Designing an antibody Fv against a DUF2384 domain-containing protein

The target is a DUF2384 domain-containing protein from an unclassified Cupriavidus: MTARDEERKVLDRCEAASRGDVSVAADQREANVFRVAAMVLQSRFPMEAARMMAASDQYFRTHPADLVPSAEVVRNGWVWGLPRLRDMLTMQLRHH

The starting Fv, with each chain numbered sequentially: VH: QVQLQESGPGLVKPSQTLSLTCSFSGFSSSNDNAGLGWIRQPSGKGLEWLAYINSKDRTSYNPSLKSRLTISKDTSKNQVSLKITSVTAADTAVYFCAREIQWGFDYWGQGTLVTVSS VL: DIQMTQSTSSLSASVGDRVTITCRASQRVDFRLAWYQQKPGKAVKLLIYYTALQHSGVPSRFSGSGSGTDYTLTISSLQQEDFATYFCQQSSSSHATFGQGTKLEIK

A model of the two together, with the target as the first chain:
């Protein structure tokens, strides 16, 4: 899977969670990405951010040690950086 | 359908241990998404969270009451119990059992009144 | 620990009014803010969880909003059955805290 394919998958999963179509994050990476995405989207898209945070929290309920700080999420390369993630998700959510 | 029913002694003397049981149906207490909590309400006052136990038996307690509280679960009987040691008149309240899901208590029992009196 | 304050203990309103009930946290609450309705003789009902999400079966007139330390429950057009006491609640990984409650009374 290429880096572009992985980026698309992350965005599609975030969008699905924002609609309520993903009730629990699939793994540690996704749970932390959903949490960070919810934080950057909260002010503009509060309901979508709440759904993403709920899916993240459901994962951490049974995996509390898997939570990592937001800066570490970026350093691990799980997201591109907070401004880019916000811009790409804002663009994707406009169609809904 | 989700149902919860509290049972308790009604009347307890000071210094004794209060024991409460909640029988529930319509969901699995071992489900990763569902926990059980206890909340009380003294007459004319607000709601006070006491404790919860999650689907993996991890417990959490109100810090101001932690030394007096024990929550436990019997999955085979679909029951959750709360014990409060060394009760005083301040423990007089209606006691509620509630299902916790997604960091909210989505279904509550009707409550059981417990009076602490000599 | 996070303390939740509902500064208004009682609020009078008429059927059809838009009603706003507020809840203030002693420190930032990230999403995990719920609203409950309590009526005498009835089971407590969850209305809103995660600040803004309606619980199943809750009428669309109930909405939640807020961020940081300031949170609101709004009833867009008050109905006869909405006269009740309303509580906010925050959740953390270790425990939960309720506000003192706001009683909504008929004017």
């Amino acid at each position: 899977m290429t880096a572009r394919d992985e980026e698309r998958k992350v965005l599609d999963r975030c969008e699905a969670a924002s609609r309520g179509d993903v009730s629990v994050a699939a793994d540690q990476r996704e749970a932390n990405v959903f949490r960070v995405a919810a934080m950057v989207l909260q002010s503009r898209f509060p309901m979508e951010a709440a759904r993403m945070m709920a899916a993240s929290d459901q994962y951490f309920r049974t995996h509390p040690a898997d939570l990592v700080p937001s800066a570490e999420v970026v350093r691990n390369g799980w997201v591109w950086g907070l401004p880019r993630l916000r811009d790409m998700l804002t663009m994707q959510l406009r169609h809904h | 359908q989700v149902q919860l029913q509290e049972s308790g002694p009604g009347l307890v003397k000071p210094s004794q241990t209060l024991s409460l049981t909640c029988s529930f149906s319509g969901f699995s207490s071992s489900n990763d998404n569902a926990g059980l909590g206890w909340i009380r309400q003294p007459s004319g006052k607000g709601l006070e969270w006491l404790a919860y136990i999650n689907s993996k038996d991890r417990t959490s307690y109100n810090p101001s009451l932690k030394s007096r509280l024990t929550i436990s679960k019997d999955t085979s009987k679909n029951q959750v119990s709360l014990k409060i040691t060394s009760v005083t008149a301040a423990d007089t309240a209606v006691y509620f059992c509630a299902r916790e899901i997604q960091w909210g208590f989505d279904y509550w029992g009707q409550g059981t009144l417990v009076t602490v009196s000599s | 620990d996070i303390q939740m304050t509902q500064s208004t203990s009682s609020l009078s309103a008429s059927v059809g009014d838009r009603v706003t009930i507020t809840c203030r946290a002693s420190q930032r609450v990230d999403f995990r803010l719920a609203w409950y309705q309590q009526k005498p003789g009835k089971a407590v009902k969850l209305l809103i969880y995660y600040t803004a999400l309606q619980h199943s079966g809750v009428p669309s007139r109930f909405s939640g909003s807020g961020s940081g330390t300031d949170y609101t429950l709004t009833i867009s057009s008050l109905q006869q059955e909405d006269f009740a006491t309303y509580f906010c609640q925050q959740s953390s990984s270790s425990h939960a805290t309720f506000g003192q409650g706001t009683k909504l009374e008929i004017k």

All structures here are computed rather than measured, so every effect on binding is a prediction.

1. Light Ala52, in CDR-L2, only grazes target Met47. Is it true that the light p.Ala52Leu mutant binds more poorly than the starting design? No, it is predicted to bind far more strongly, and it becomes the running best. Leucine rests against target Met47 and Ala50, probably covering a nonpolar patch that alanine cannot. Elsewhere, heavy Tyr52 gains packing against target Arg61 and heavy Gln102 a hydrogen bond to the target Ser23 backbone, while light Phe31 loosens from target Ala38, Gln42 and Ala49.

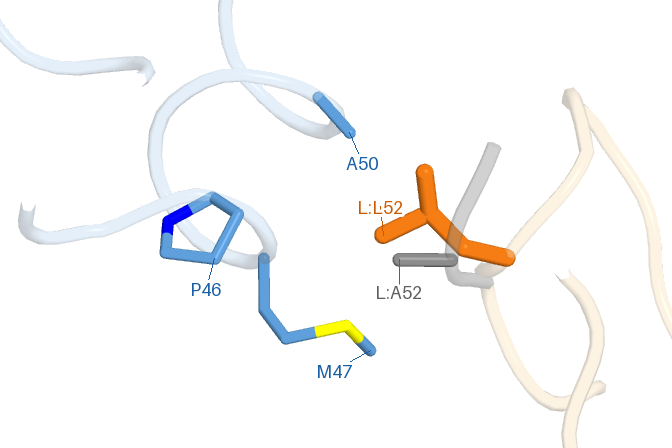
Light p.Ala52Leu, with the old side chain gray, the new one orange, and target Pro46, Met47 and Ala50 blue. Only one of the repeated predictions is pictured each time, with dashes for its possible hydrogen bonds; the description keeps to bonds found in a majority of the models.

2. Light Phe31, in CDR-L1, now just brushes target Gln42. Does light p.Phe31Ile disrupt association with the target? Yes, predicted association is weaker, so phenylalanine stays. Isoleucine contacts target Ala50, while light Leu52 trades that residue for target Pro46. The branched side chain may unsettle its neighbor's fit, though the contacts offer no clear explanation.

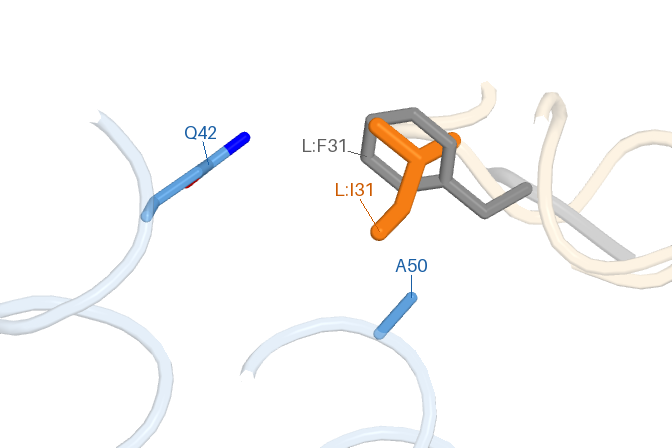
Light p.Phe31Ile with target Gln42 and Ala50.

3. Light Leu52 lies against target Met47 and Ala50. Does light p.Leu52Trp make the binder stick better? No, predicted binding stays roughly where it was, and leucine is kept. Tryptophan holds both contacts and adds target Met53, which suggests that there is room for extra bulk but little reward once the patch is covered.

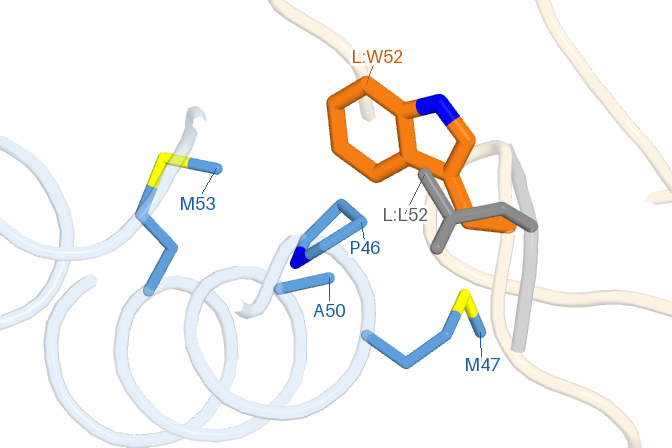
Light p.Leu52Trp with target Pro46, Met47, Ala50 and Met53.

4. Light Arg32, in CDR-L1, forms a salt bridge with target Asp57. Would light p.Arg32Tyr hurt the binder's grip? Yes, it is expected to weaken binding greatly, and arginine stays. The mutant cannot be placed reliably on the target, so its contacts are unknown. The likely cost is the loss of a positive charge beside the aspartate.

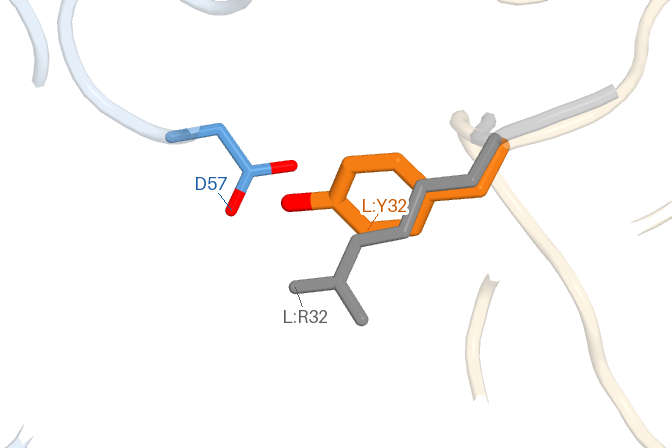
Light p.Arg32Tyr overlaid on the running best's pose, with target Asp57.

5. Heavy Glu100, in CDR-H3, makes a salt bridge with target Arg61. Does heavy p.Glu100Asp do anything to binding at all? Yes, it sharply weakens predicted binding and is set aside. No dependable bound structure emerges. Aspartate keeps the charge but is one methylene shorter, so the bridge probably depends on reach as well.

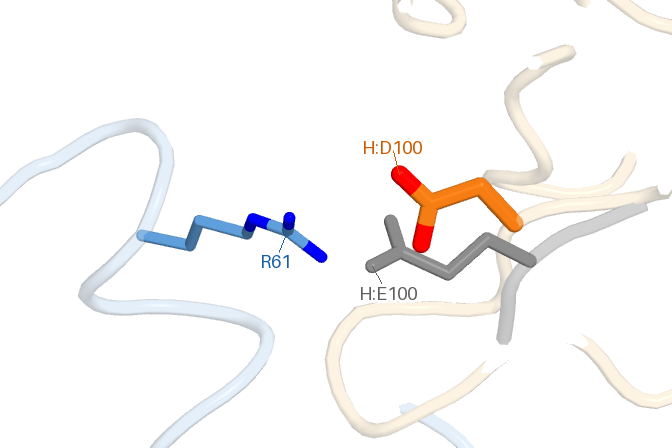
Heavy p.Glu100Asp overlaid on the running best's pose, with target Arg61.

6. Light Tyr50, in CDR-L2, lies across target Met53, Ala54 and Asp57 and hydrogen-bonds to that aspartate. Is light p.Tyr50Val better, worse or a tie? Worse, by a wide predicted margin, so tyrosine remains. The mutant's position on the target is uncertain. Valine has neither a broad ring to cover the helix nor a hydroxyl to offer the aspartate, and either loss could matter.

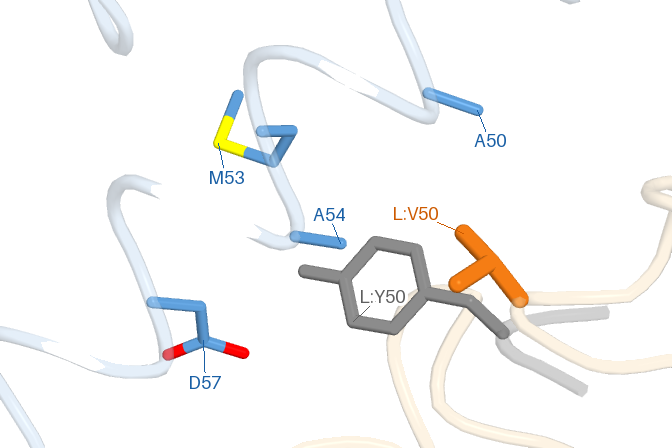
Light p.Tyr50Val overlaid on the running best's pose, with target Ala50, Met53, Ala54 and Asp57.

7. Heavy Gln102, in CDR-H3, hydrogen-bonds to the target Ser23 backbone, leans on target Ala54, and bonds through its own backbone to target Gln58. Is it true that heavy p.Gln102Asn binds more poorly than the running best? Yes, computed binding is far poorer, and glutamine is retained. Asparagine only skims target Ala54 and Gln58, with neither hydrogen bond. The shorter side chain probably cannot carry its amide out to the target loop.

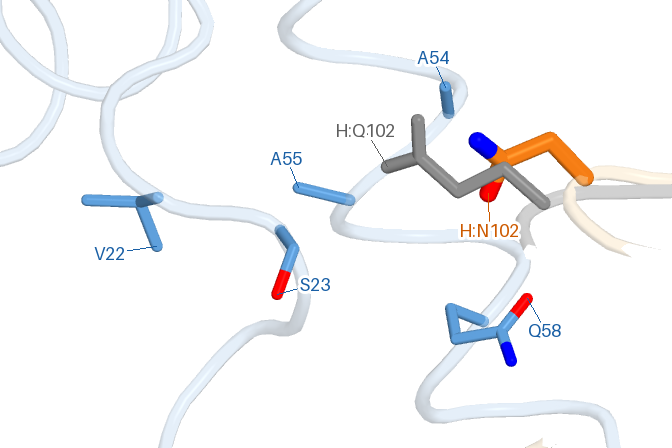
Heavy p.Gln102Asn with target Val22, Ser23, Ala54, Ala55 and Gln58.

8. Heavy Lys56, in CDR-H2, makes glancing contact with target Thr62. Does heavy p.Lys56Ser disrupt association? No, modelled association is about the same, and the running best keeps lysine. Serine touches the threonine just as lightly, so neither length nor charge seems to count for much here.

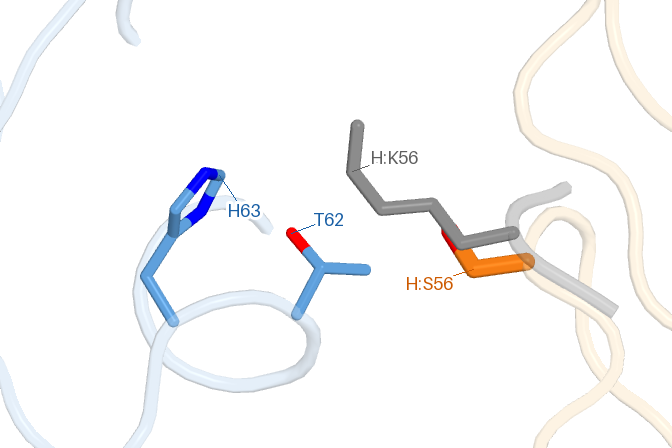
Heavy p.Lys56Ser with target Thr62 and His63.

9. Light Leu53, in CDR-L2, nestles among target Met47, Ala50 and Arg51. Does light p.Leu53Ala help the binder stick? No, it makes predicted binding much worse and is dropped. There is no trustworthy pose to inspect, but a lone methyl group would presumably leave a gap where leucine meets the helix.

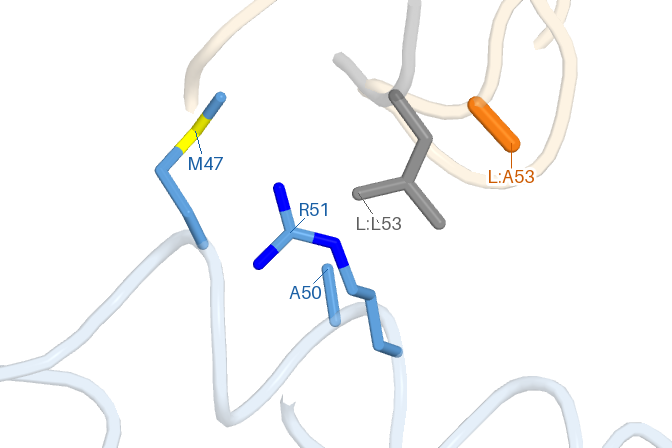
Light p.Leu53Ala overlaid on the running best's pose, with target Met47, Ala50 and Arg51.

10. Light Tyr50 covers target Met53, Ala54 and Asp57, with a hydrogen bond to the last of these. Would light p.Tyr50Glu hurt the binder's grip? Yes, the predicted grip is far weaker, and tyrosine again stays. The bound arrangement is unresolved. Like valine, glutamate lacks the aromatic ring, and its negative charge may also repel target Asp57.

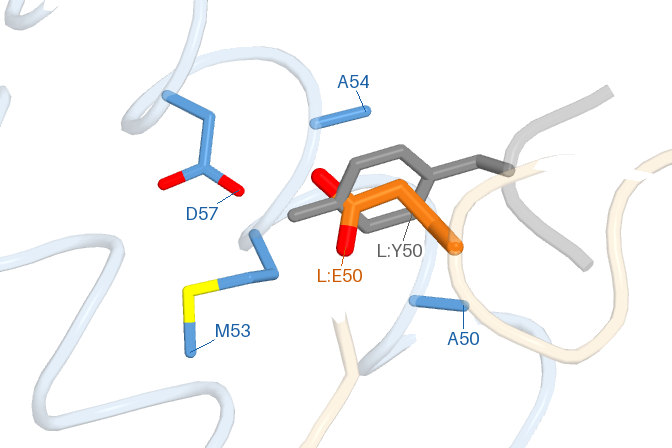
Light p.Tyr50Glu overlaid on the running best's pose, with target Ala50, Met53, Ala54 and Asp57.

11. Heavy Tyr52, in CDR-H2, presses against target Arg61 and hydrogen-bonds to it. Does heavy p.Tyr52Val affect binding at all? Yes, it greatly weakens computed binding and is not carried forward. Valine makes no lasting target contact, probably because it is too short. Heavy Gln102 also loses its bond to target Ser23 and light Leu52 its contact with target Ala50, although light Phe31 settles onto target Gln42, Ala49 and Ala50.

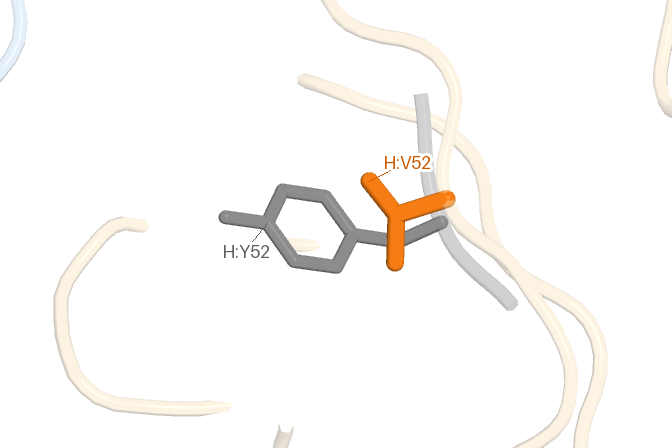
Heavy p.Tyr52Val, with the running best overlaid on the mutant's pose and no target residue near enough to draw.

12. Heavy Glu100 pairs its negative charge with target Arg61. How does heavy p.Glu100Pro rate: better, worse or tie? Far worse in the prediction, so glutamate is kept. No convincing complex is found. Proline cannot form the salt bridge, and its rigid backbone may also distort CDR-H3.

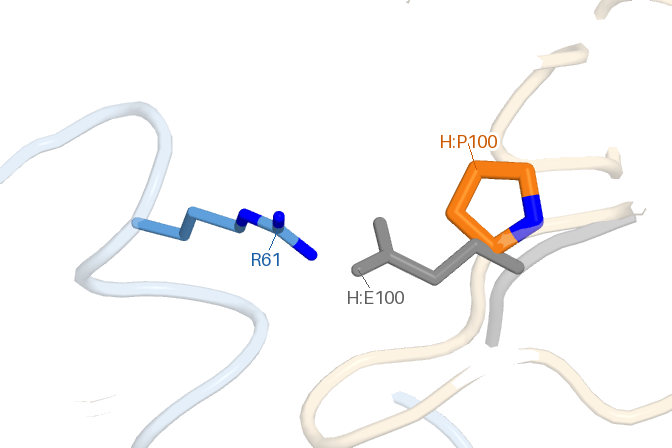
Heavy p.Glu100Pro overlaid on the running best's pose, with target Arg61.

13. Heavy Trp103, in CDR-H3, sits against target Asp57 and Arg61. Is it true that heavy p.Trp103Asn binds more poorly than the running best? No, it is predicted to bind more strongly, and it becomes the new running best. Asparagine hydrogen-bonds to target Asp57, and a small polar amide may suit this charged spot better than a bulky indole. Heavy Gln102 also gains packing with target Gln58, as does light Phe31 with target Ala38 and Gln42. In exchange, heavy Tyr52 stops packing against target Arg61, light Leu52 leaves target Ala50, and heavy Gln102 loses its bond to target Ser23, so that bond appears dispensable here.

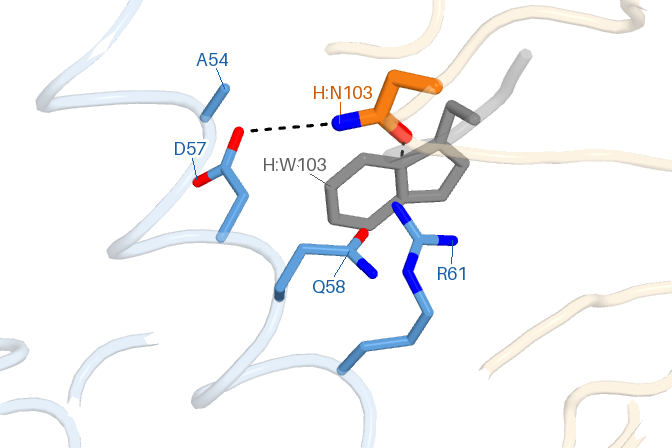
Heavy p.Trp103Asn with target Ala54, Asp57, Gln58 and Arg61.

14. Light Arg32 now lies along target Met53 and Asp57 while keeping its salt bridge. Does light p.Arg32Lys disrupt association? Yes, predicted association weakens, and arginine stays. Lysine preserves the bridge and the packing with target Asp57 but misses Met53, and heavy Asn103 loses its hydrogen bond to the aspartate. Keeping the charge may explain why the drop is milder than with tyrosine, but arginine's shape seems to matter too.

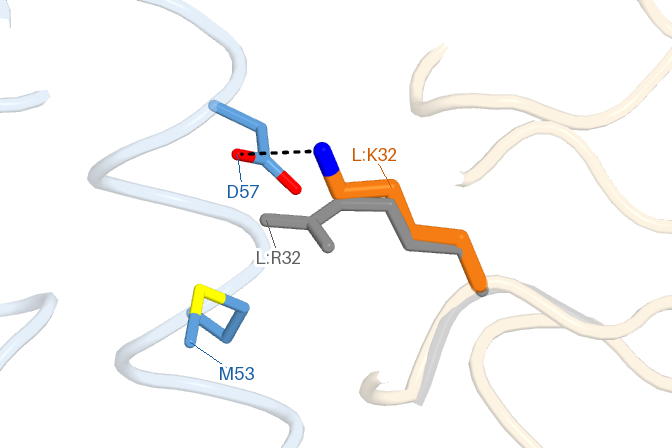
Light p.Arg32Lys with target Met53 and Asp57.

15. Light Leu53 still contacts target Met47, Ala50 and Arg51. With heavy Asn103 in place, does light p.Leu53Ala make the binder stick better? No, predicted binding is again much worse, and leucine remains. The mutant once more lacks a reliable placement, suggesting that leucine's bulk is needed in both backgrounds.

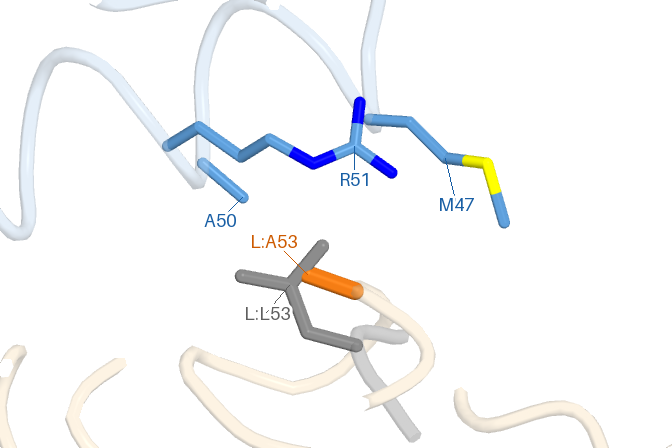
Light p.Leu53Ala overlaid on the running best's pose, with target Met47, Ala50 and Arg51.

The best design overall carries light p.Ala52Leu and heavy p.Trp103Asn: VH: QVQLQESGPGLVKPSQTLSLTCSFSGFSSSNDNAGLGWIRQPSGKGLEWLAYINSKDRTSYNPSLKSRLTISKDTSKNQVSLKITSVTAADTAVYFCAREIQNGFDYWGQGTLVTVSS VL: DIQMTQSTSSLSASVGDRVTITCRASQRVDFRLAWYQQKPGKAVKLLIYYTLLQHSGVPSRFSGSGSGTDYTLTISSLQQEDFATYFCQQSSSSHATFGQGTKLEIK

It is predicted to bind far better than the starting design, and its interface is modelled with moderate confidence.

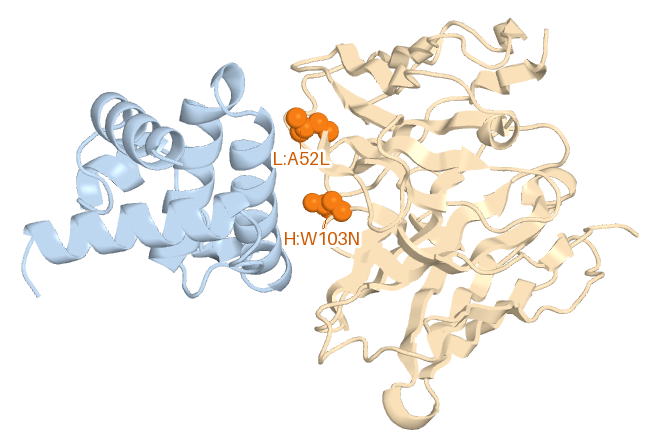
The final complex, with the target pale blue, the binder pale orange, and side chains that differ from the start as orange spheres.

The predictions favor a binder that satisfies two charged residues on the target's helical face. Target Asp57 is best served by arginine at light 32, tyrosine at light 50 and a small hydrogen-bonding asparagine at heavy 103. Target Arg61 calls for glutamate at heavy 100 and tyrosine at heavy 52. Next to target Gln58, heavy 102 does better with the longer amide of glutamine.

They also favor hydrophobic cover around target Met47 and Ala50, supplied by leucine at light 53, leucine or tryptophan at light 52, and phenylalanine nearby at light 31. Heavy 56 accepts either lysine or serine. They argue against alanine at light 52 or 53, against giving up the rings of light Phe31, light Tyr50 or heavy Tyr52, and against removing either salt bridge. Even conservative substitutions deserve caution, since shorter relatives of heavy Glu100, heavy Gln102 and light Arg32 all weaken predicted binding.